The target is a cupin type-2 domain-containing protein.

Target sequence: MAARTPLITRIRISAAHASEEFGMSCQRLIPWQSQEAADEPPIGAMACFLPAGTDSEPDCHDQDEVMVILSGSGTLRLAGEVTDFTVGDLLALPRNDEHVVSNPTGEPLSWISLYWPLHEPKGGPAA

Starting minibinder sequence: NKKEITKIWFLIVLDIIIIVIMLNQGKFDVREAMKKARKELEKMLDAGEIPTARELIEIAEKYTQ

Predicted complex (target, then binder):
Amino acid sequence: MAARTPLITRIRISAAHASEEFGMSCQRLIPWQSQEAADEPPIGAMACFLPAGTDSEPDCHDQDEVMVILSGSGTLRLAGEVTDFTVGDLLALPRNDEHVVSNPTGEPLSWISLYWPLHEPKGGPAA
Amino acid sequence: NKKEITKIWFLIVLDIIIIVIMLNQGKFDVREAMKKARKELEKMLDAGEIPTARELIEIAEKYTQ
Repeated sequence: MAARTPLITRIRISAAHASEEFGMSCQRLIPWQSQEAADEPPIGAMACFLPAGTDSEPDCHDQDEVMVILSGSGTLRLAGEVTDFTVGDLLALPRNDEHVVSNPTGEPLSWISLYWPLHEPKGGPAA
Repeated sequence: NKKEITKIWFLIVLDIIIIVIMLNQGKFDVREAMKKARKELEKMLDAGEIPTARELIEIAEKYTQ
């Protein structure tokens, strides 16, 4: 029985903890599941995974996004242009431009997406 | 306060970007780049401006060369 907080805290980033979104597997990192709504962060984060030989669904959102490539290589199609990327790359995805992430390789692809605002704007305050 | 919380989160994202850039360059002492880049981003955020993804990466690149 634990009389004190464990010395090691771990959140495992893995496709096994992801859910299917946008034609790929995504694990929400920010906000974390137990966060209270009243203190929502202004930025969201997800770990995203694409199996070998697959593409994401086209995605377009009113949020800016930065991708940090964790493993693998692939391509980003953005506003009609295609750019290759590999582990360690940072990609800027402007809001409201359609993008597709592709993994044409024989290895898994994974990255962290950081995006803002946390929720897409709906043309002004709802309440 | 929400403005201060927003600033903290964007500074964290900037730090992550700088770390990634500099580690890819084989550079491990990120302190000076972070200090300079944070000052620029803080001015923008204090003025009520939210950076685009491109702007945030550009700020990081400016001080990692």

All structures and effects on binding described here are computed, not measured.

The first variant makes three swaps in the binder, V13Y and I17V on helix 1 and R54F on helix 3, and predicted binding is about the same as at the start. V13 rests against target I43; the larger Y13 also reaches target L114 and W116 and hydrogen-bonds to the backbone of target G44. V17 keeps the contact with target L90, and F54 lies against target A92, which R54 only grazes. The extra contacts bring no clear gain, so the starting design remains the parent sequence, the best design so far and the one that receives new swaps.

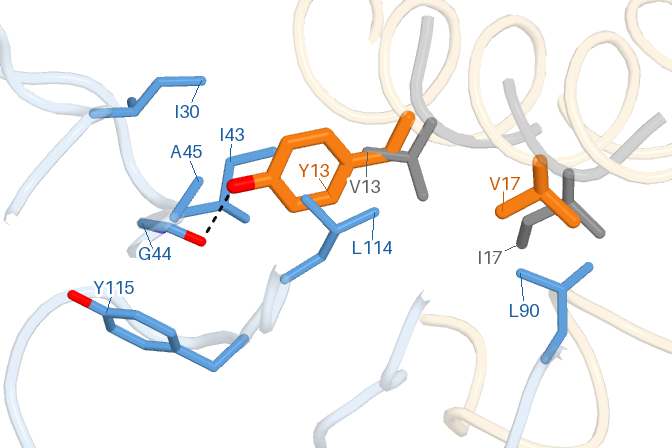
V13Y and I17V near target I43, G44, L90 and L114, with old side chains in gray, new ones in orange and target residues in blue. In every panel, a dashed line is a polar contact in that particular model; only those that persist from model to model count as bonds in the text.

Combining F10I on helix 1 with L56V and I57K on helix 3 is predicted to be damaging. In the parent sequence, F10 contacts target I43 and W116, L56 also meets W116, and I57 covers target V66, L90 and A92. The variant cannot be placed reliably on the target. Shrinking two neighbors of the tryptophan and putting a charge on a nonpolar patch could each contribute.

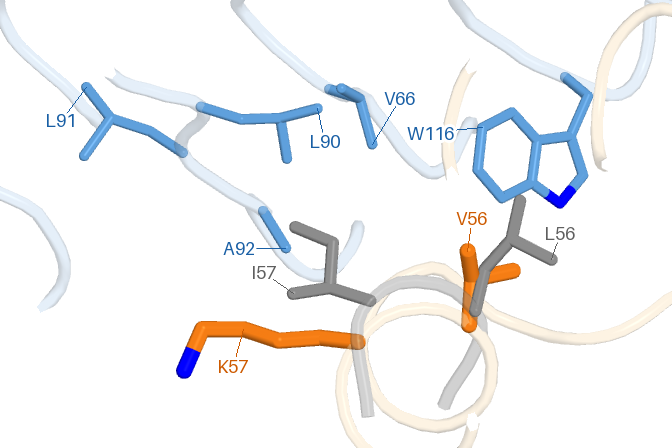
I57K and L56V with target V66, L90, A92 and W116.

With A53I and R54P, both early in helix 3, predicted binding is weaker. The backbone of A53 hydrogen-bonds to target D64, and the residue nestles against target A92 and W116, while R54 only brushes A92. The new contacts are uncertain. Branched isoleucine may be too bulky for the alanine's site, and proline may disturb the neighboring backbone.

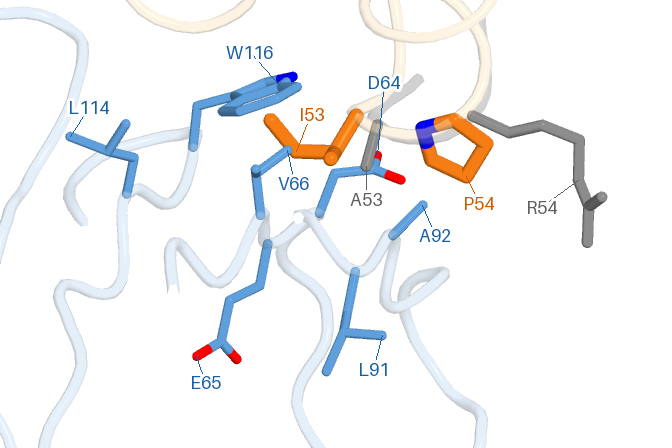
A53I and R54P, overlaid on the pose of the parent sequence, with target D64, V66, A92 and W116.

V20I and N24Q on helix 1, together with I57S on helix 3, are predicted to be tolerated, and the parent sequence is kept. I20 retains the valine's contact with target V68 but loses L90, as does binder I21. Q24 still rests on target G88 without the asparagine's hydrogen bond to its backbone. The small S57 hardly reaches target V66, L90 and A92, while binder A53 gains packing against target D64. Neither that hydrogen bond nor a large residue at position 57 appears essential in this setting.

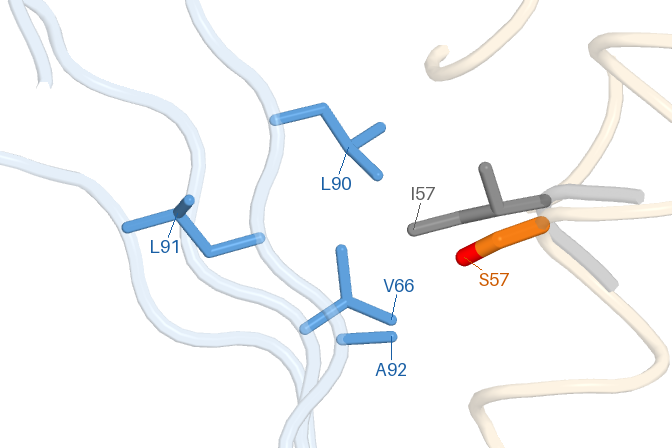
I57S with target V66, L90, L91 and A92.

The helix 1 pair F10V and I21E is disfavored by the calculation. No dependable arrangement of the complex emerges, so any explanation rests on the old contacts. Valine offers much less surface than phenylalanine to target I43 and W116, and glutamate puts a charge where I21 meets the nonpolar target L90. Either could be costly.

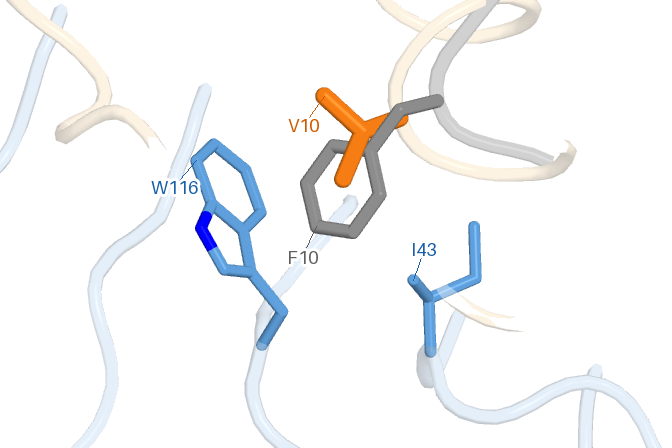
F10V with target I43 and W116.

A variant carrying F10I, V20L and I21V, all on helix 1, has weaker predicted binding. In the parent sequence, F10 sits on target I43 and W116, V20 on target V68 and L90, and I21 on L90; where their replacements sit is unresolved. All three new residues are hydrophobic, which suggests that size and shape matter at one or more of these positions.

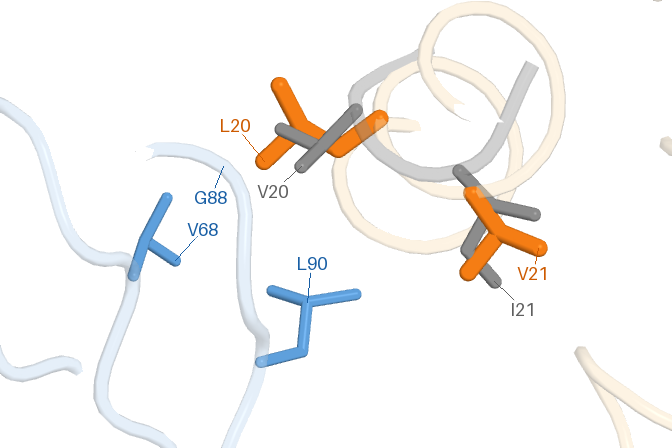
V20L and I21V with target V68, G88 and L90.

Pairing N24T on helix 1 with A53L on helix 3 is predicted to be damaging. The calculation finds no convincing placement for this binder. Threonine may be too short to reproduce the hydrogen bond from N24 to target G88, although the variant containing N24Q does without it. Crowding by leucine, where A53 fits against target A92 and W116, seems the likelier cause, but neither swap is tested alone.

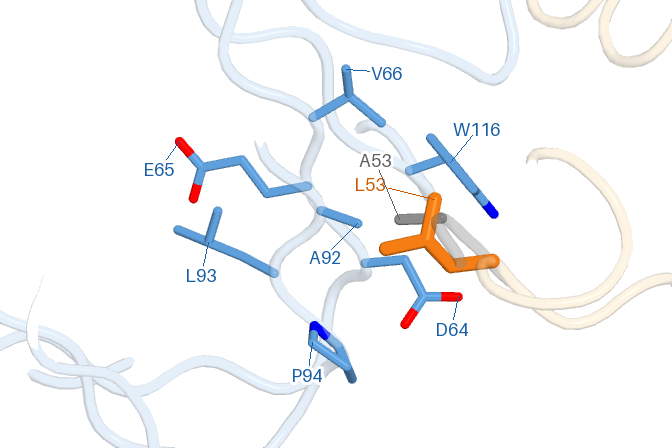
A53L with target D64, V66, A92 and W116.

R54H alone, on helix 3, leaves predicted binding essentially unchanged and is not adopted here. Histidine, like arginine, only skims target A92. With so little contact, a shorter and mostly neutral side chain plausibly makes little difference.

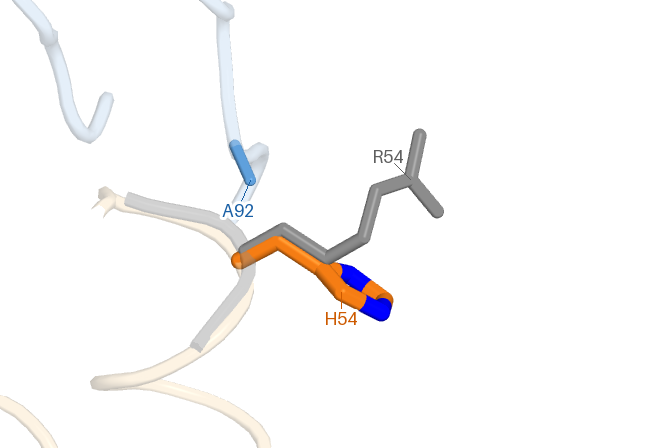
R54H with target A92.

I57M alone, also on helix 3, is predicted to be tolerated, without displacing the parent sequence. The flexible methionine keeps nonpolar contact with target L90 and A92 but gives up V66. Elsewhere, binder T6 loses its contact with target P42. Methionine seems an adequate substitute on this hydrophobic patch.

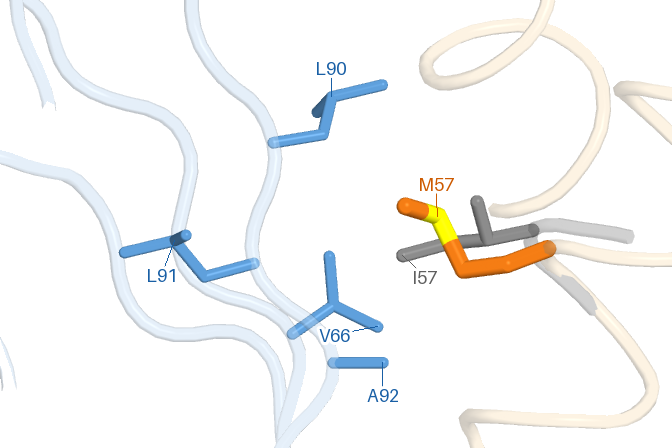
I57M with target V66, L90, L91 and A92.

With I5T and Q25K, at opposite ends of helix 1, predicted binding is much stronger, and this variant becomes the parent sequence. I5 has no consistent contact with the target and T5 just grazes target P42, while neither glutamine nor lysine at position 25 has a steady target partner. The contacts do not explain so large a gain. An effect on the binder's own helix or surface is possible, and the credit cannot be divided between the swaps.

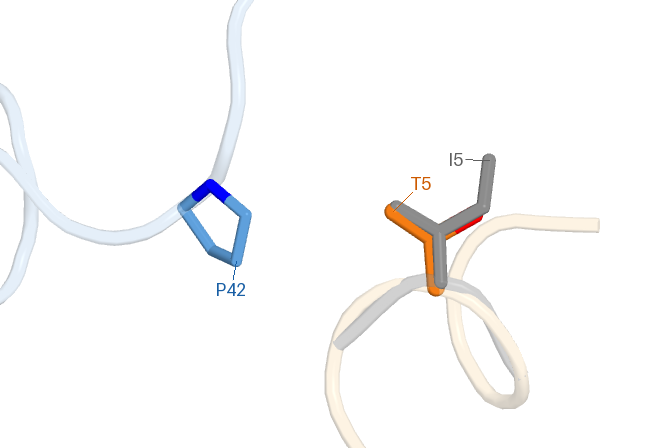
I5T with target P42.

W9Y on helix 1 plus M34I on helix 2 is strongly disfavored relative to the new parent sequence. W9 spreads across target I30, P41, P42 and I43, whereas M34 makes no regular contact with the target. The variant's position on the target is uncertain. Tyrosine's smaller ring may cover this proline-rich surface less well than the broad indole, though a branched residue at position 34 could also upset the binder's fold.

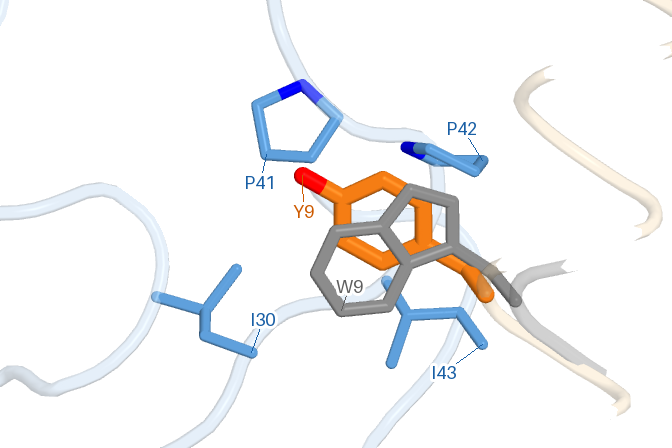
W9Y with target I30, P41, P42 and I43.

The combination of E49I, in the loop before helix 3, with R54H and I57M is predicted to be advantageous, and all three swaps enter the parent sequence. Position 49 has no steady target contact before or after, and H54 brushes target A92 as arginine does. M57 lies against target L90 and A92, where I57 in the preceding parent sequence meets V66 and A92. R54H and I57M are each neutral in the starting design, so the gain may come from E49I, from the combination, or from the changed background.

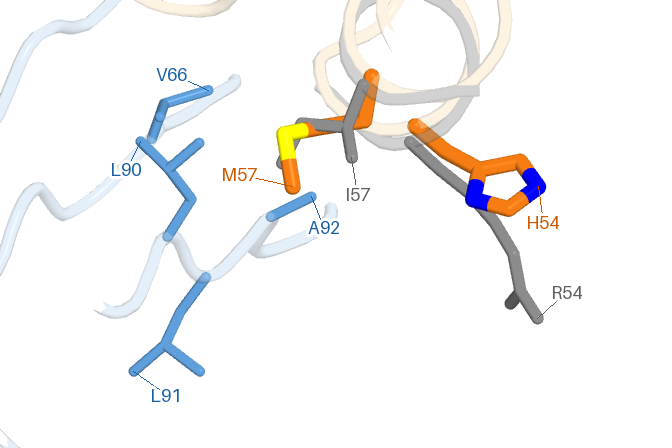
I57M and R54H with target V66, L90, L91 and A92.

When T5I, F10I and I21V are made together on helix 1, predicted binding is much weaker. No reliable complex is obtained. T5I restores the starting residue near target P42, F10I removes the ring that meets target I43 and W116, and I21V shortens a side chain resting on target L90. The last two also occur in an earlier disfavored variant, so this result does not establish the importance of T5.

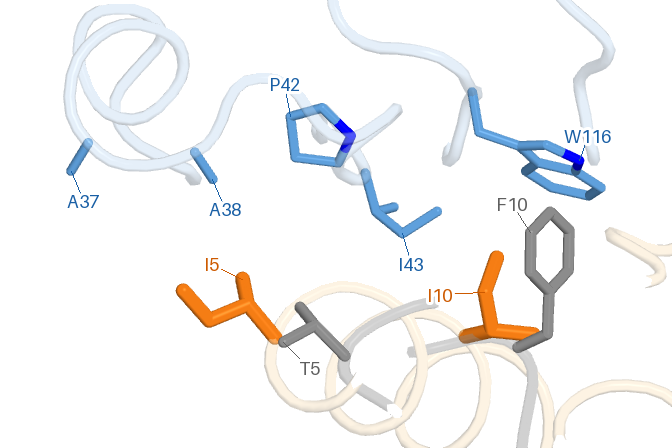
F10I and T5I with target P42, I43 and W116.

The single swap L23R, late in helix 1, is favored by the calculation and is carried into the parent sequence. Neither leucine nor arginine contacts the target consistently, so the gain belongs to this swap but has no direct explanation at the interface. A charged side chain may suit the surroundings better than a greasy one, or be drawn at long range to the target, which is acidic overall.

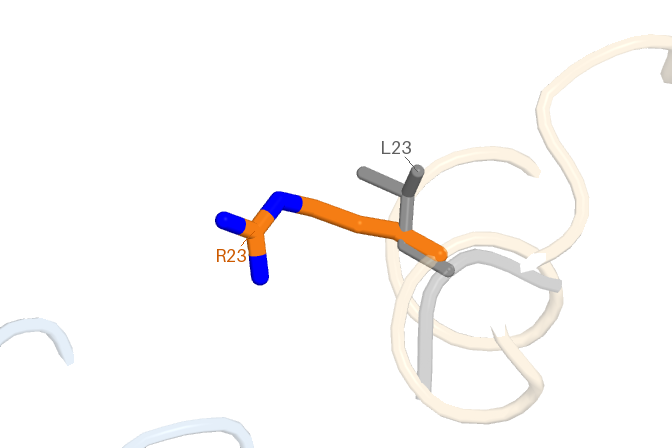
L23R, with no target residue near enough to be drawn.

A33P on helix 2 with H54K on helix 3 is predicted to be severely damaging. Position 33 stays out of steady contact with the target, and K54 loses the histidine's light touch on target A92. Contacts also shift along helix 1: V13 leaves target I43, I17 replaces I21 on target L90, and R23 takes over from N24 in hydrogen-bonding to the backbone of target G88. Proline lacks the amide hydrogen that a helix relies on, so a distortion of helix 2 passed on to the interface is plausible, though H54K may share the blame.

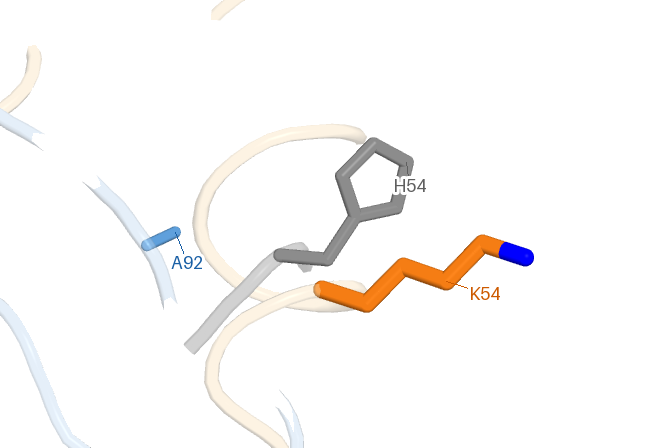
H54K with target A92.

The helix 1 swaps F10Y, I21L and N24M are together strongly disfavored. Y10 keeps target I43 and W116 and adds P42, and L21 still rests on target L90. M24 cannot make the asparagine's hydrogen bond to the backbone of target G88 and only skims G88 and D89. That loss, or a tyrosine hydroxyl in nonpolar surroundings, may contribute. Since the variant containing N24Q tolerates losing the same bond, the contacts do not fully account for the drop.

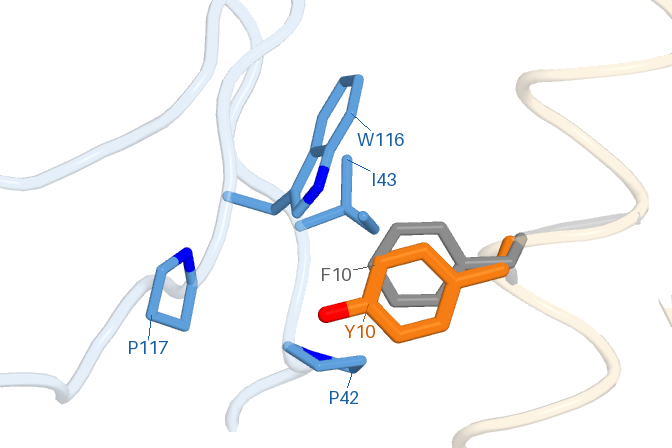
F10Y with target P42, I43, W116 and P117.

For F10I and N24S on helix 1, with P51E in the loop before helix 3, predicted binding is far weaker. In the parent sequence, F10 lies against target I43 and W116, the backbone of P51 hydrogen-bonds to that same tryptophan, and N24 bonds to target G88. The variant has no well-defined position on the target. Glutamate could in principle keep a backbone bond, but losing proline's rigidity along with the phenylalanine ring may loosen the fit around target W116.

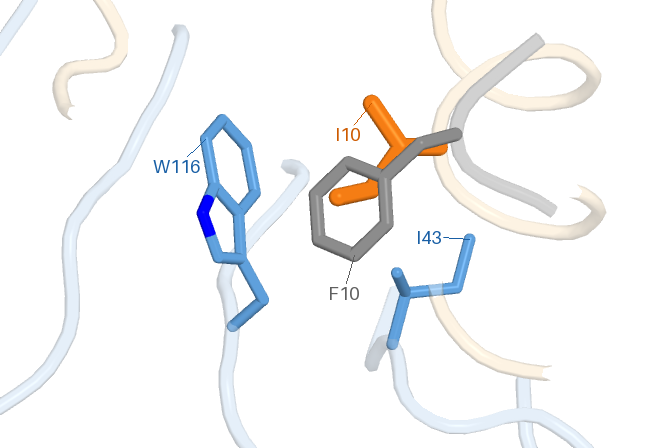
F10I with target I43 and W116.

The best design overall is the variant that introduces L23R. It differs from the start by I5T, L23R, Q25K, E49I, R54H and I57M, its predicted binding is much stronger, and its interface is modelled with confidence.

Final minibinder sequence: NKKETTKIWFLIVLDIIIIVIMRNKGKFDVREAMKKARKELEKMLDAGIIPTAHELMEIAEKYTQ

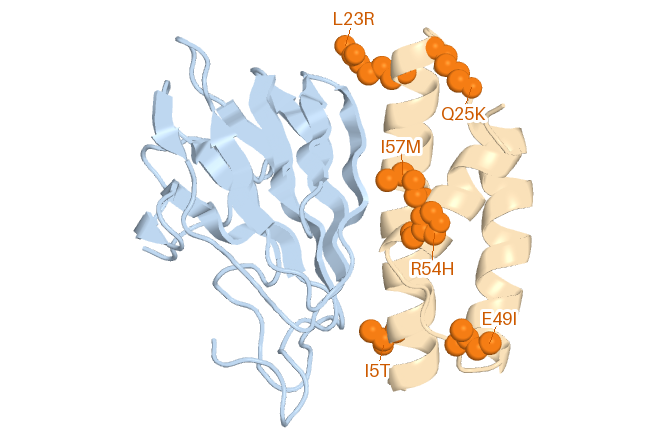
The whole final complex, with the target in pale blue, the binder in pale orange and side chains that differ from the start as orange spheres.

The predictions favor a binder that covers this target's nonpolar strands and the adjoining loop with closely fitting hydrophobic side chains. On helix 1, that means a broad aromatic W9 across target I30, W32, P41, P42 and I43, and F10 against target I43 and W116, supported by T6 on target P42 and V13 on target I43. Aliphatic V20 and I21 meet target L90, and N24 adds a hydrogen bond to the backbone of target G88. Binder P51, a small A53 and L56 gather around target W116, with backbone hydrogen bonds from P51 to W116 and from A53 to target D64. Position 57 accepts isoleucine or methionine over target L90 and A92, and even serine in one combination.

The predicted gains come from variants that preserve this core and mostly change its surroundings: T5 with K25, I49 with H54 and M57, and R23 by itself. Extra contacts alone do not ensure a better prediction. The calculations argue against replacing W9, F10, I21 or P51, enlarging A53, putting charges at positions 21 or 57, and introducing proline into the helices, though each of these warnings rests on variants with more than one swap.